# Fitting a minibinder to a Flavobacteriaceae N-acetyltransferase

A phenylalanine on one of the target's helices is the landmark of this site, surrounded by more helical side chains and a few loops. The target is a Flavobacteriaceae N-acetyltransferase, and the binder has 76 residues. All structures and binding effects here are computed and would need confirming by experiment.

Target: MKIILETKRLYLREFMLNDGFYFYHLNKDPEVLKYTGDIPFNSVEEATLFIKNYSDYKINGFGRWAVCLKNSNDFIGWCGLKKDLKTNEVDLGFRIFKNQWQNGYATEAALACVNYGFSELNLTKIIGRAYVVNKASINVLAKCNFNFKKNIIYHQQPAVLYIIENDTNKKNIS

Starting binder: MTIEEIVGRMSKEQAIEGFRALEKLAEKHPEAFSVPASFFSQLLDFADEISEETLKIFLARNLKEYEDFVKRKAAQ

Predicted starting complex, target first:
Amino acid sequence: MKIILETKRLYLREFMLNDGFYFYHLNKDPEVLKYTGDIPFNSVEEATLFIKNYSDYKINGFGRWAVCLKNSNDFIGWCGLKKDLKTNEVDLGFRIFKNQWQNGYATEAALACVNYGFSELNLTKIIGRAYVVNKASINVLAKCNFNFKKNIIYHQQPAVLYIIENDTNKKNIS
Amino acid sequence: MTIEEIVGRMSKEQAIEGFRALEKLAEKHPEAFSVPASFFSQLLDFADEISEETLKIFLARNLKEYEDFVKRKAAQ
């Protein structure tokens, strides 16, 4: 188990094969999929293969991470950073189990990932995308001090692009 | 025999019994595992929907974590 960062209530770790079980269930709820547009896995086997083949840590030195409660070790979702290798843009993404919503966990994890991206990865900019209908995700981005940039079409659906920048890291480009 | 060899010879029903044992061990020794005891109980409730191969992959990894825990305790 490789822990990346901790918050008051959470720790974030690299994915493990056991997480395939959690990923199958996380992406199965049709009510959640309505707002996220994620493609569900057809089986625990497919989700476990996704985890096995998750290469972002090796390629980029960072990725999406499992979000776990410190007190119980419960897996509650994922949060982290993804680099688009074609554009070099880094996005923040997050998903929390519905039964864990309304506890501020998404915001707590997301803020910690943004701070990690700026302080440990020396990123100058992080983006966030959310579908217009996903008000909860937009609220998380706003609470993490992301600023609205523009309306976009993302996977053929109306979405918003938010941005957060670190001016200190911009001065250290070399 | 290695854990992988032992698990490889199991039936699905034997693997499910292995998860029942792991649930009890995780209740007693939660520090031995990367997952809580509730992972094992939730997996058991869903076991009919999981392939024998995938159950065995999970079983072998969690048995290895417990074996490593026992070795650490014995070294103290």
């Amino acid at each position: 188990m490789k822990i990346i960062l901790e918050t008051k209530r959470l720790y974030l770790r690299e994915f493990m094969l056991n997480d395939g079980f959690y990923f199958y269930h996380l992406n199965k709820d049709p009510e959640v999929l309505k707002y996220t547009g994620d493609i569900p896995f057809n089986s625990v086997e497919e989700a476990t293969l996704f985890i096995k083949n998750y290469s972002d840590y090796k390629i980029n030195g960072f990725g999406r991470w499992a979000v776990c409660l410190k007190n119980s070790n419960d897996f509650i979702g994922w949060c982290g950073l993804k680099k688009d290798l074609k554009t070099n843009e880094v996005d923040l993404g997050f998903r929390i189990f519905k039964n864990q919503w309304q506890n501020g966990y998404a915001t707590e994890a997301a803020l910690a990932c943004v701070n990690y991206g700026f302080s440990e990865l020396n990123l100058t900019k992080i983006i966030g995308r959310a579908y217009v209908v996903n008000k909860a995700s937009i609220n998380v981005l706003a609470k993490c001090n992301f600023n609205f940039k523009k309306n976009i079409i993302y996977h053929q659906q109306p979405a918003v692009l938010y941005i957060i920048e670190n001016d200190t890291n911009k001065k250290n480009i070399s | 025999m290695t854990i992988e060899e032992i698990v490889g010879r199991m039936s699905k029903e034997q693997a499910i019994e292995g998860f029942r044992a792991l649930e009890k061990l995780a209740e007693k020794h939660p520090e031995a595992f990367s997952v809580p005891a509730s992972f094992f109980s939730q997996l058991l409730d869903f076991a009919d929907e999981i392939s024998e191969e995938t159950l065995k992959i999970f079983l072998a990894r969690n048995l290895k974590e417990y074996e490593d825990f026992v070795k650490r305790k014995a070294a103290q």

That phenylalanine is target F21, which binder helices 3 and 4 both touch. Each trial mutates the binder's parent sequence, the best design so far.

## Trial 1: Q to F at position 42, F to I at 46, F to N at 58, R to W at 61

Binder Q42, F46 and F58 all touch target F21, while R61 grazes target L17. The mutant should bind far less avidly than the parent. It has no reliable docking, so the cause is unclear, though removing both aromatic rings may contribute.

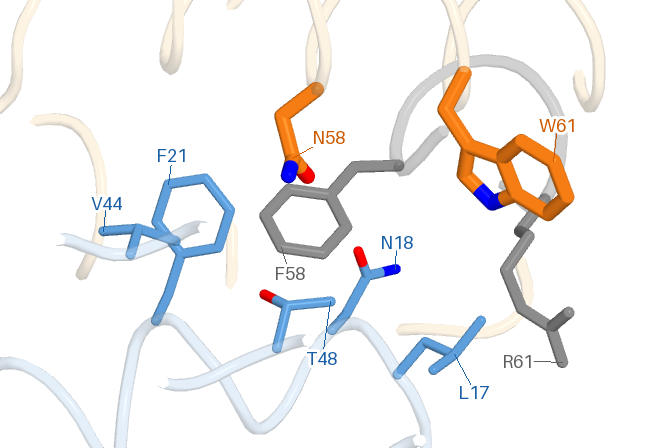
Mutations at 58 and 61 near target L17, N18 and F21, with old side chains gray, new ones orange and target residues blue. In every panel, a dashed line is a polar contact in that particular model; the text follows the consensus of the predictions, so the two can differ.

## Trial 2: Q to R at position 42, F to L at 46, N to S at 62

Binder Q42 and F46 lie against target F21, and N62 hydrogen-bonds to target N18. This variant models as a badly compromised binder. Its placement is too uncertain to interpret.

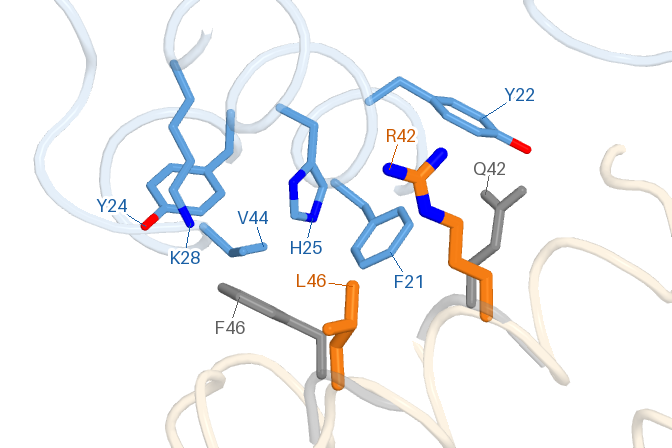
Mutations at 42 and 46 near target F21, Y24 and H25.

## Trial 3: Q to R at position 42, L to G at 43, I to V at 50, N to Y at 62

Binder Q42, L43 and I50 help cover target F21, while N62 bonds to target N18. Predicted affinity drops sharply. Again no dependable complex emerges, although glycine could plausibly destabilize helix 3.

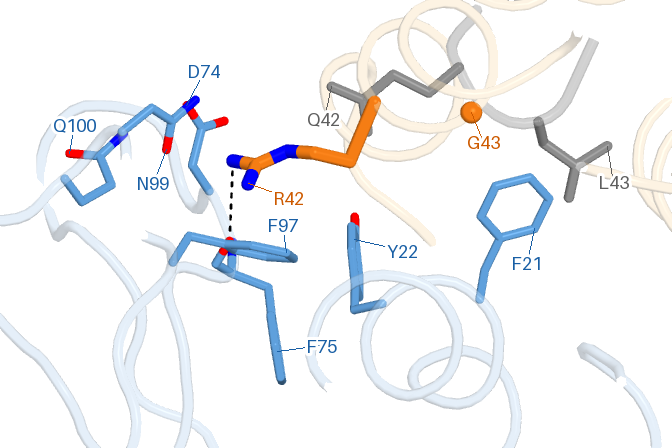
Mutations at 42 and 43 near target F21 and Y22.

## Trial 4: F to V at position 46, E to D at 49, I to L at 50

Binder F46 spans target F21, Y24, H25 and V44, loop residue I50 touches target F21 and V44, and E49 has no lasting contact. These mutations should make binding much weaker. V46 keeps only target F21 and L50 only target V44, suggesting that this patch is now poorly filled.

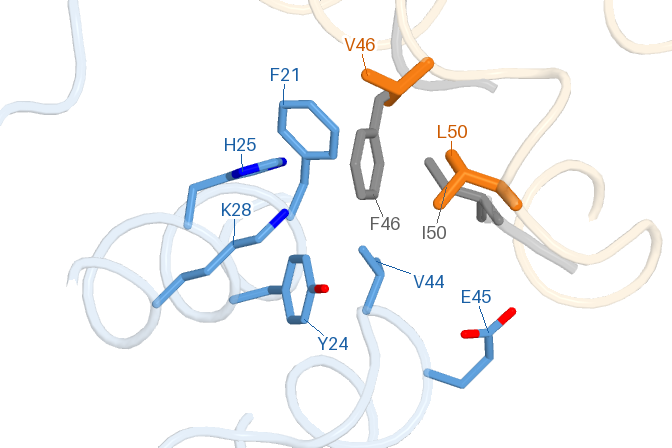
Mutations at 46 and 50 near target F21, H25 and V44.

## Trial 5: E to K at position 23, K to E at 28, R to E at 61

Binder E23 and K28, in helix 2, make no steady target contact, and R61 skims target L17. The predicted verdict is favorable, and this becomes the parent sequence. The new residues add no contacts, and binder S38 loses its hydrogen bond to target D74. Charge redistribution might help, but the contacts don't explain the gain.

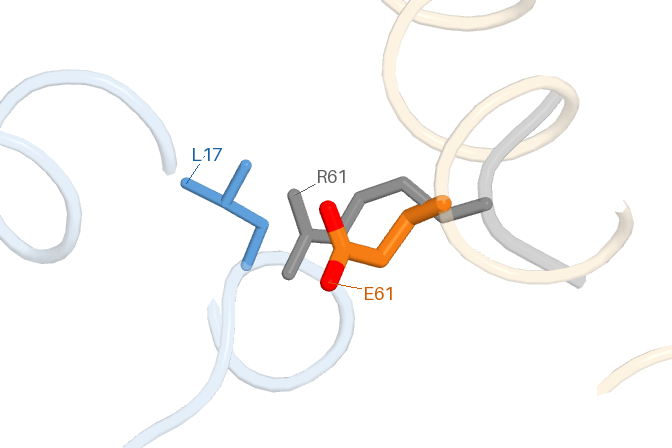
R to E at position 61 beside target L17.

## Trial 6: S to R at position 34, F to V at 46, T to A at 54

Binder S34 touches target M1 and M16, F46 covers the patch around target H25, and T54 meets target E45. The mutant should bind far less avidly. R34 and A54 retain their neighbors, with A54 adding target V44, but V46 again touches only target F21. That makes the short valine the likeliest culprit.

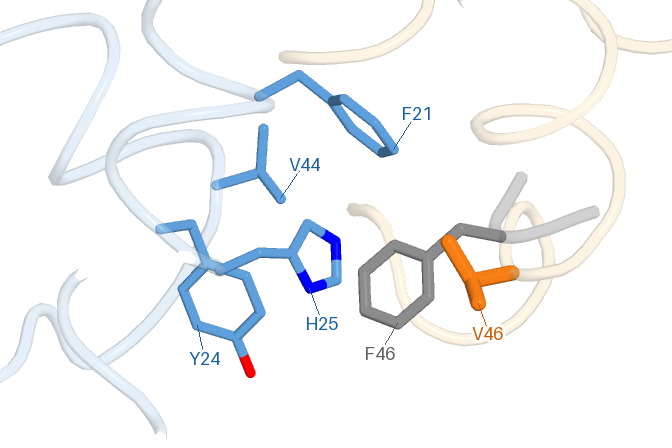
F to V at position 46 near target F21, Y24, H25 and V44.

## Trial 7: S to P at position 34, Q to F at 42, F to Y at 58

Binder S34 meets target M1 and M16, Q42 meets target F21, and F58 nestles among target L17, N18, F21, V44 and T48. The variant is predicted to be severely compromised. Yet the mutated positions keep their contacts, F42 adds target H25, and Y58 hydrogen-bonds to target T48 and the F21 backbone. Binder V35 loses target N18, but the contacts hardly account for the drop.

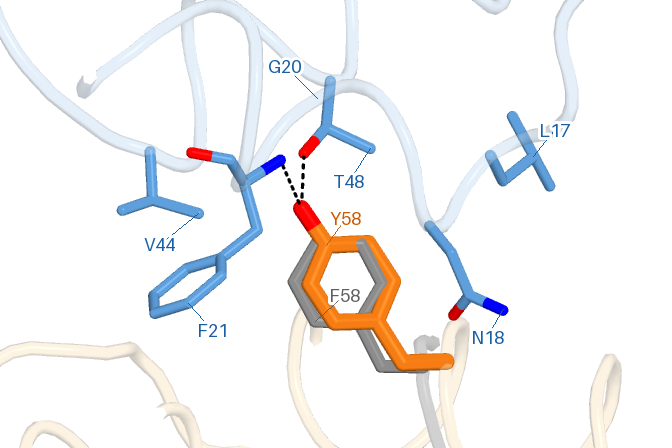
F to Y at position 58 near target F21 and T48.

## Trial 8: V to A at position 35, L to F at 43, F to L at 46, F to V at 58

Binder V35 touches target N18, L43 now only brushes target F21, and F46 and F58 flank that ring. Computed affinity is greatly reduced. F43 gains packing against target F21, but A35 and V58 hardly reach the target and L46 keeps only F21. The combined loss of packing probably outweighs the new ring.

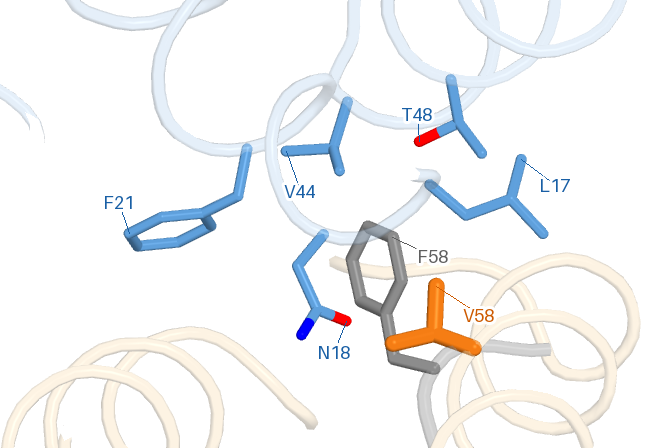
F to V at position 58 near target N18, F21 and T48.

## Trial 9: P to G at position 36, S to R at 51, N to L at 62

Binder P36 rests on target N73 and D74, S51 now grazes target E45, and N62 bonds to target N18. These mutations should make little difference to binding, so the parent stays. L62 gives up the hydrogen bond, while the backbones of G36 and R51 bond to target N73 and E45 respectively. Gains and losses may cancel.

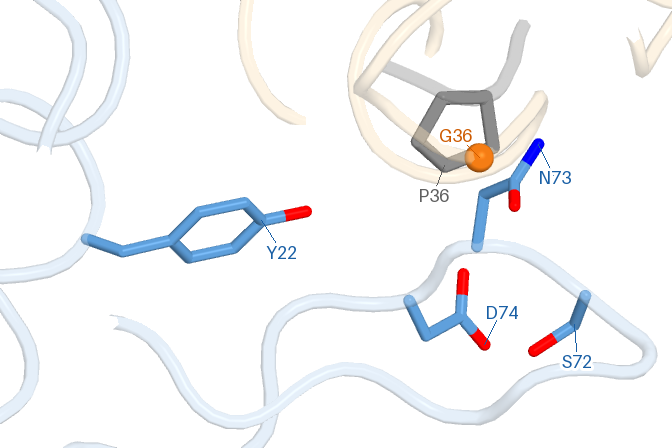
P to G at position 36 near target N73 and D74.

## Trial 10: F to S at position 46, T to V at 54, F to Y at 58

Binder F46 and F58 flank target F21, and T54 lies against target E45. The computed verdict is unfavorable. Y58 repeats its hydrogen bonds and V54 keeps target E45, but S46 scarcely reaches target F21. Poor coverage at 46 is again a reasonable suspect.

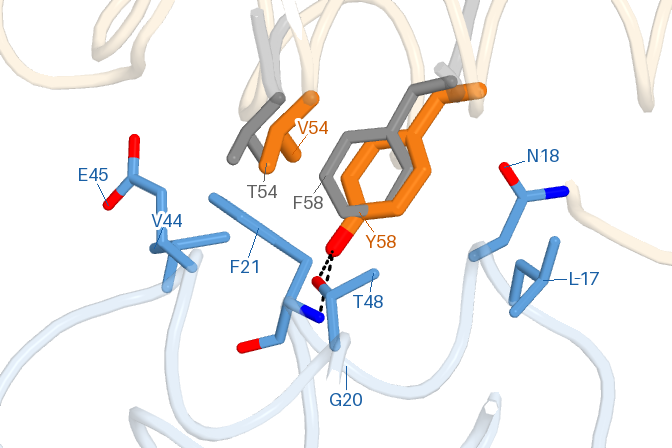
Mutations at 54 and 58 near target F21, E45 and T48.

## Trial 11: L to R at position 43, F to Y at 46, T to H at 54, E to D at 61

Binder L43 and E61 lightly touch target F21 and L17 respectively, F46 reaches target H25, and T54 meets target E45. The mutant should bind far less avidly. No trustworthy complex results, though a charged arginine beside target F21 could be costly.

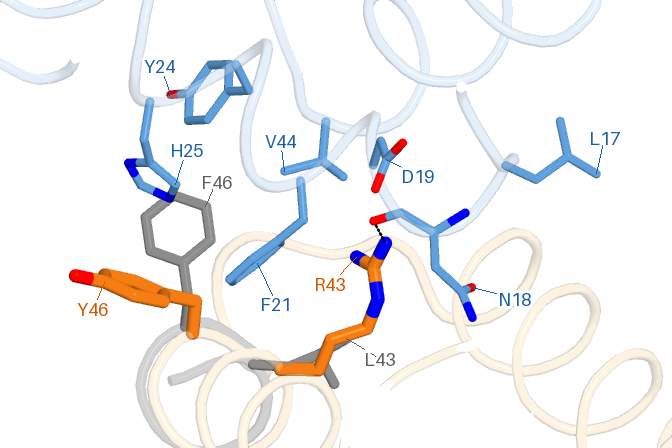
Mutations at 43 and 46 near target F21 and H25.

## Trial 12: Q to D at position 42, F to L at 58, E to A at 61

Binder Q42 touches target F21, F58 fills the space between target L17 and T48, and E61 skims target L17. The variant models as roughly equivalent and isn't kept. D42 and A61 preserve their contacts, while L58 retains only target L17. Surprisingly, the ring at 58 seems dispensable in this combination.

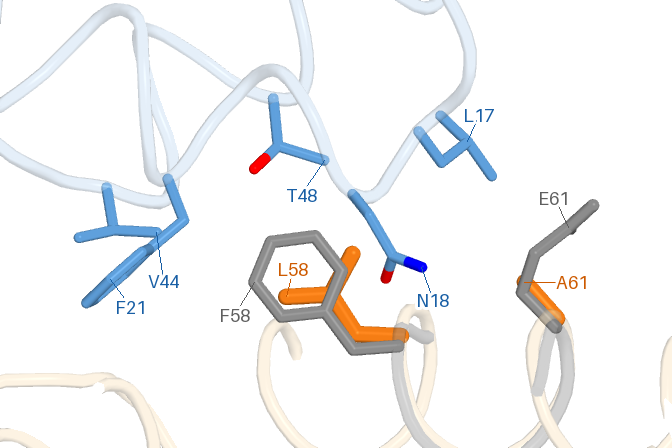
Mutations at 58 and 61 near target L17, F21 and T48.

## Trial 13: F to Y at position 46, I to V at 57, E to Y at 61

Binder F46 spans target F21, Y24, H25 and V44, while I57 and E61 brush target L17. Predicted affinity is essentially unchanged, and the parent stays. Y46 still reaches target F21 and H25, which may be enough. V57 changes little, and Y61 leans on target L17 and N18.

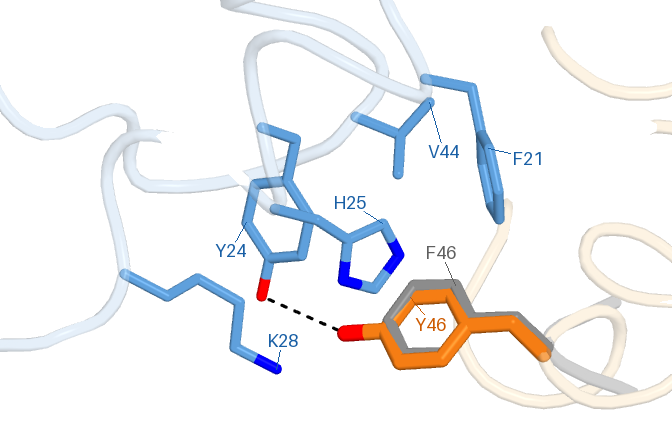
F to Y at position 46 near target F21 and H25.

## Trial 14: F to E at position 46, F to Y at 58, E to L at 65, D to E at 68

Binder F46 and F58 flank target F21, while E65 and D68 in helix 4 have no steady contacts. These mutations should tighten binding, and all carry forward.

E46 lies against target F21 and hydrogen-bonds to target H25, which the valine, leucine and serine models fail to reach. Y58 bonds to target T48 and the F21 backbone, L65 adds hydrophobic contact with target M16, and E68 stays clear. The backbones of binder P30 and F33 also bond to target N73. No single mutation can claim the gain, especially since Y58 also appears in poorer variants.

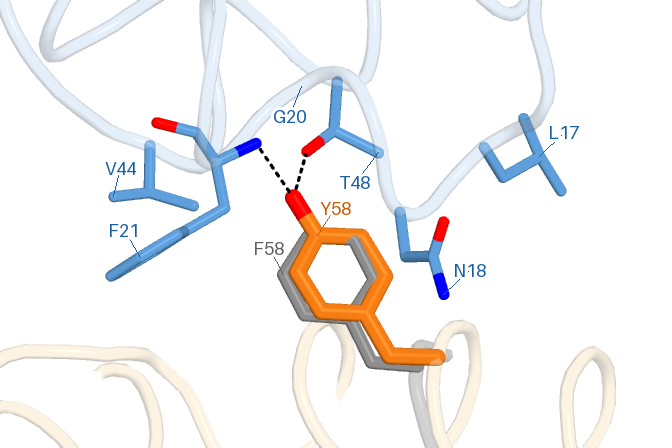
F to Y at position 58 among target L17, N18, F21, V44 and T48.

## Trial 15: L to V at position 25, S to Y at 34, Q to M at 42, I to E at 57

Binder L25 has no steady contact, S34 now touches target M1 and R13, Q42 target F21, and I57 target L17. The predicted verdict is neutral, so the parent stays. M42 keeps its contact, Y34 hydrogen-bonds to target N18 and the L17 and N18 backbones, and E57 forms a salt bridge with target K52. Losing the backbone bonds to target N73 may offset these gains.

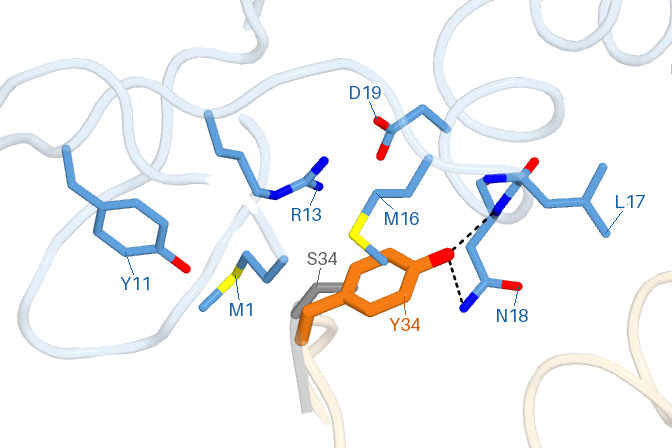
S to Y at position 34 near target R13, M16, L17 and N18.

## The resulting design

The best design comes from trial 14 and includes the mutations of trial 5. It is predicted to bind far better than the start, with a confidently modelled interface.

Final binder: MTIEEIVGRMSKEQAIEGFRALKKLAEEHPEAFSVPASFFSQLLDEADEISEETLKIYLAENLKLYEEFVKRKAAQ

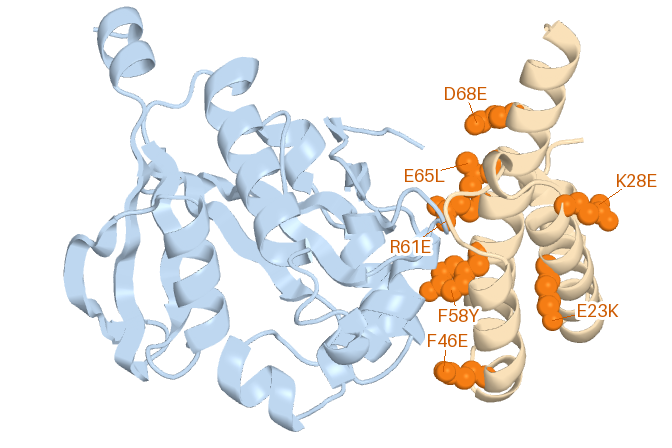
The final complex, with target pale blue, binder pale orange and side chains that differ from the start as orange spheres.

## What this target wants

The predictions favor surrounding target F21 with binder F39, Q42, L43, I50 and positions 46 and 58. Position 46 seems to need a side chain that also reaches target H25, whether an aromatic ring or a hydrogen-bonding glutamate. At 58, the best design uses tyrosine to combine packing with hydrogen bonds, although leucine is tolerated in one combination.

Around this core, the favored design has leucine at 65 against target M16, polar residues at 51, 61 and 62 bonding to target E45, L17 and N18, and a loop whose backbone meets target N73.

The predictions disfavor valine, isoleucine, leucine or serine at 46, phenylalanine or arginine at 42, glycine or arginine at 43, and shrinking both 46 and 58 together. Every one of these is tested alongside other mutations, so the individual blame is uncertain.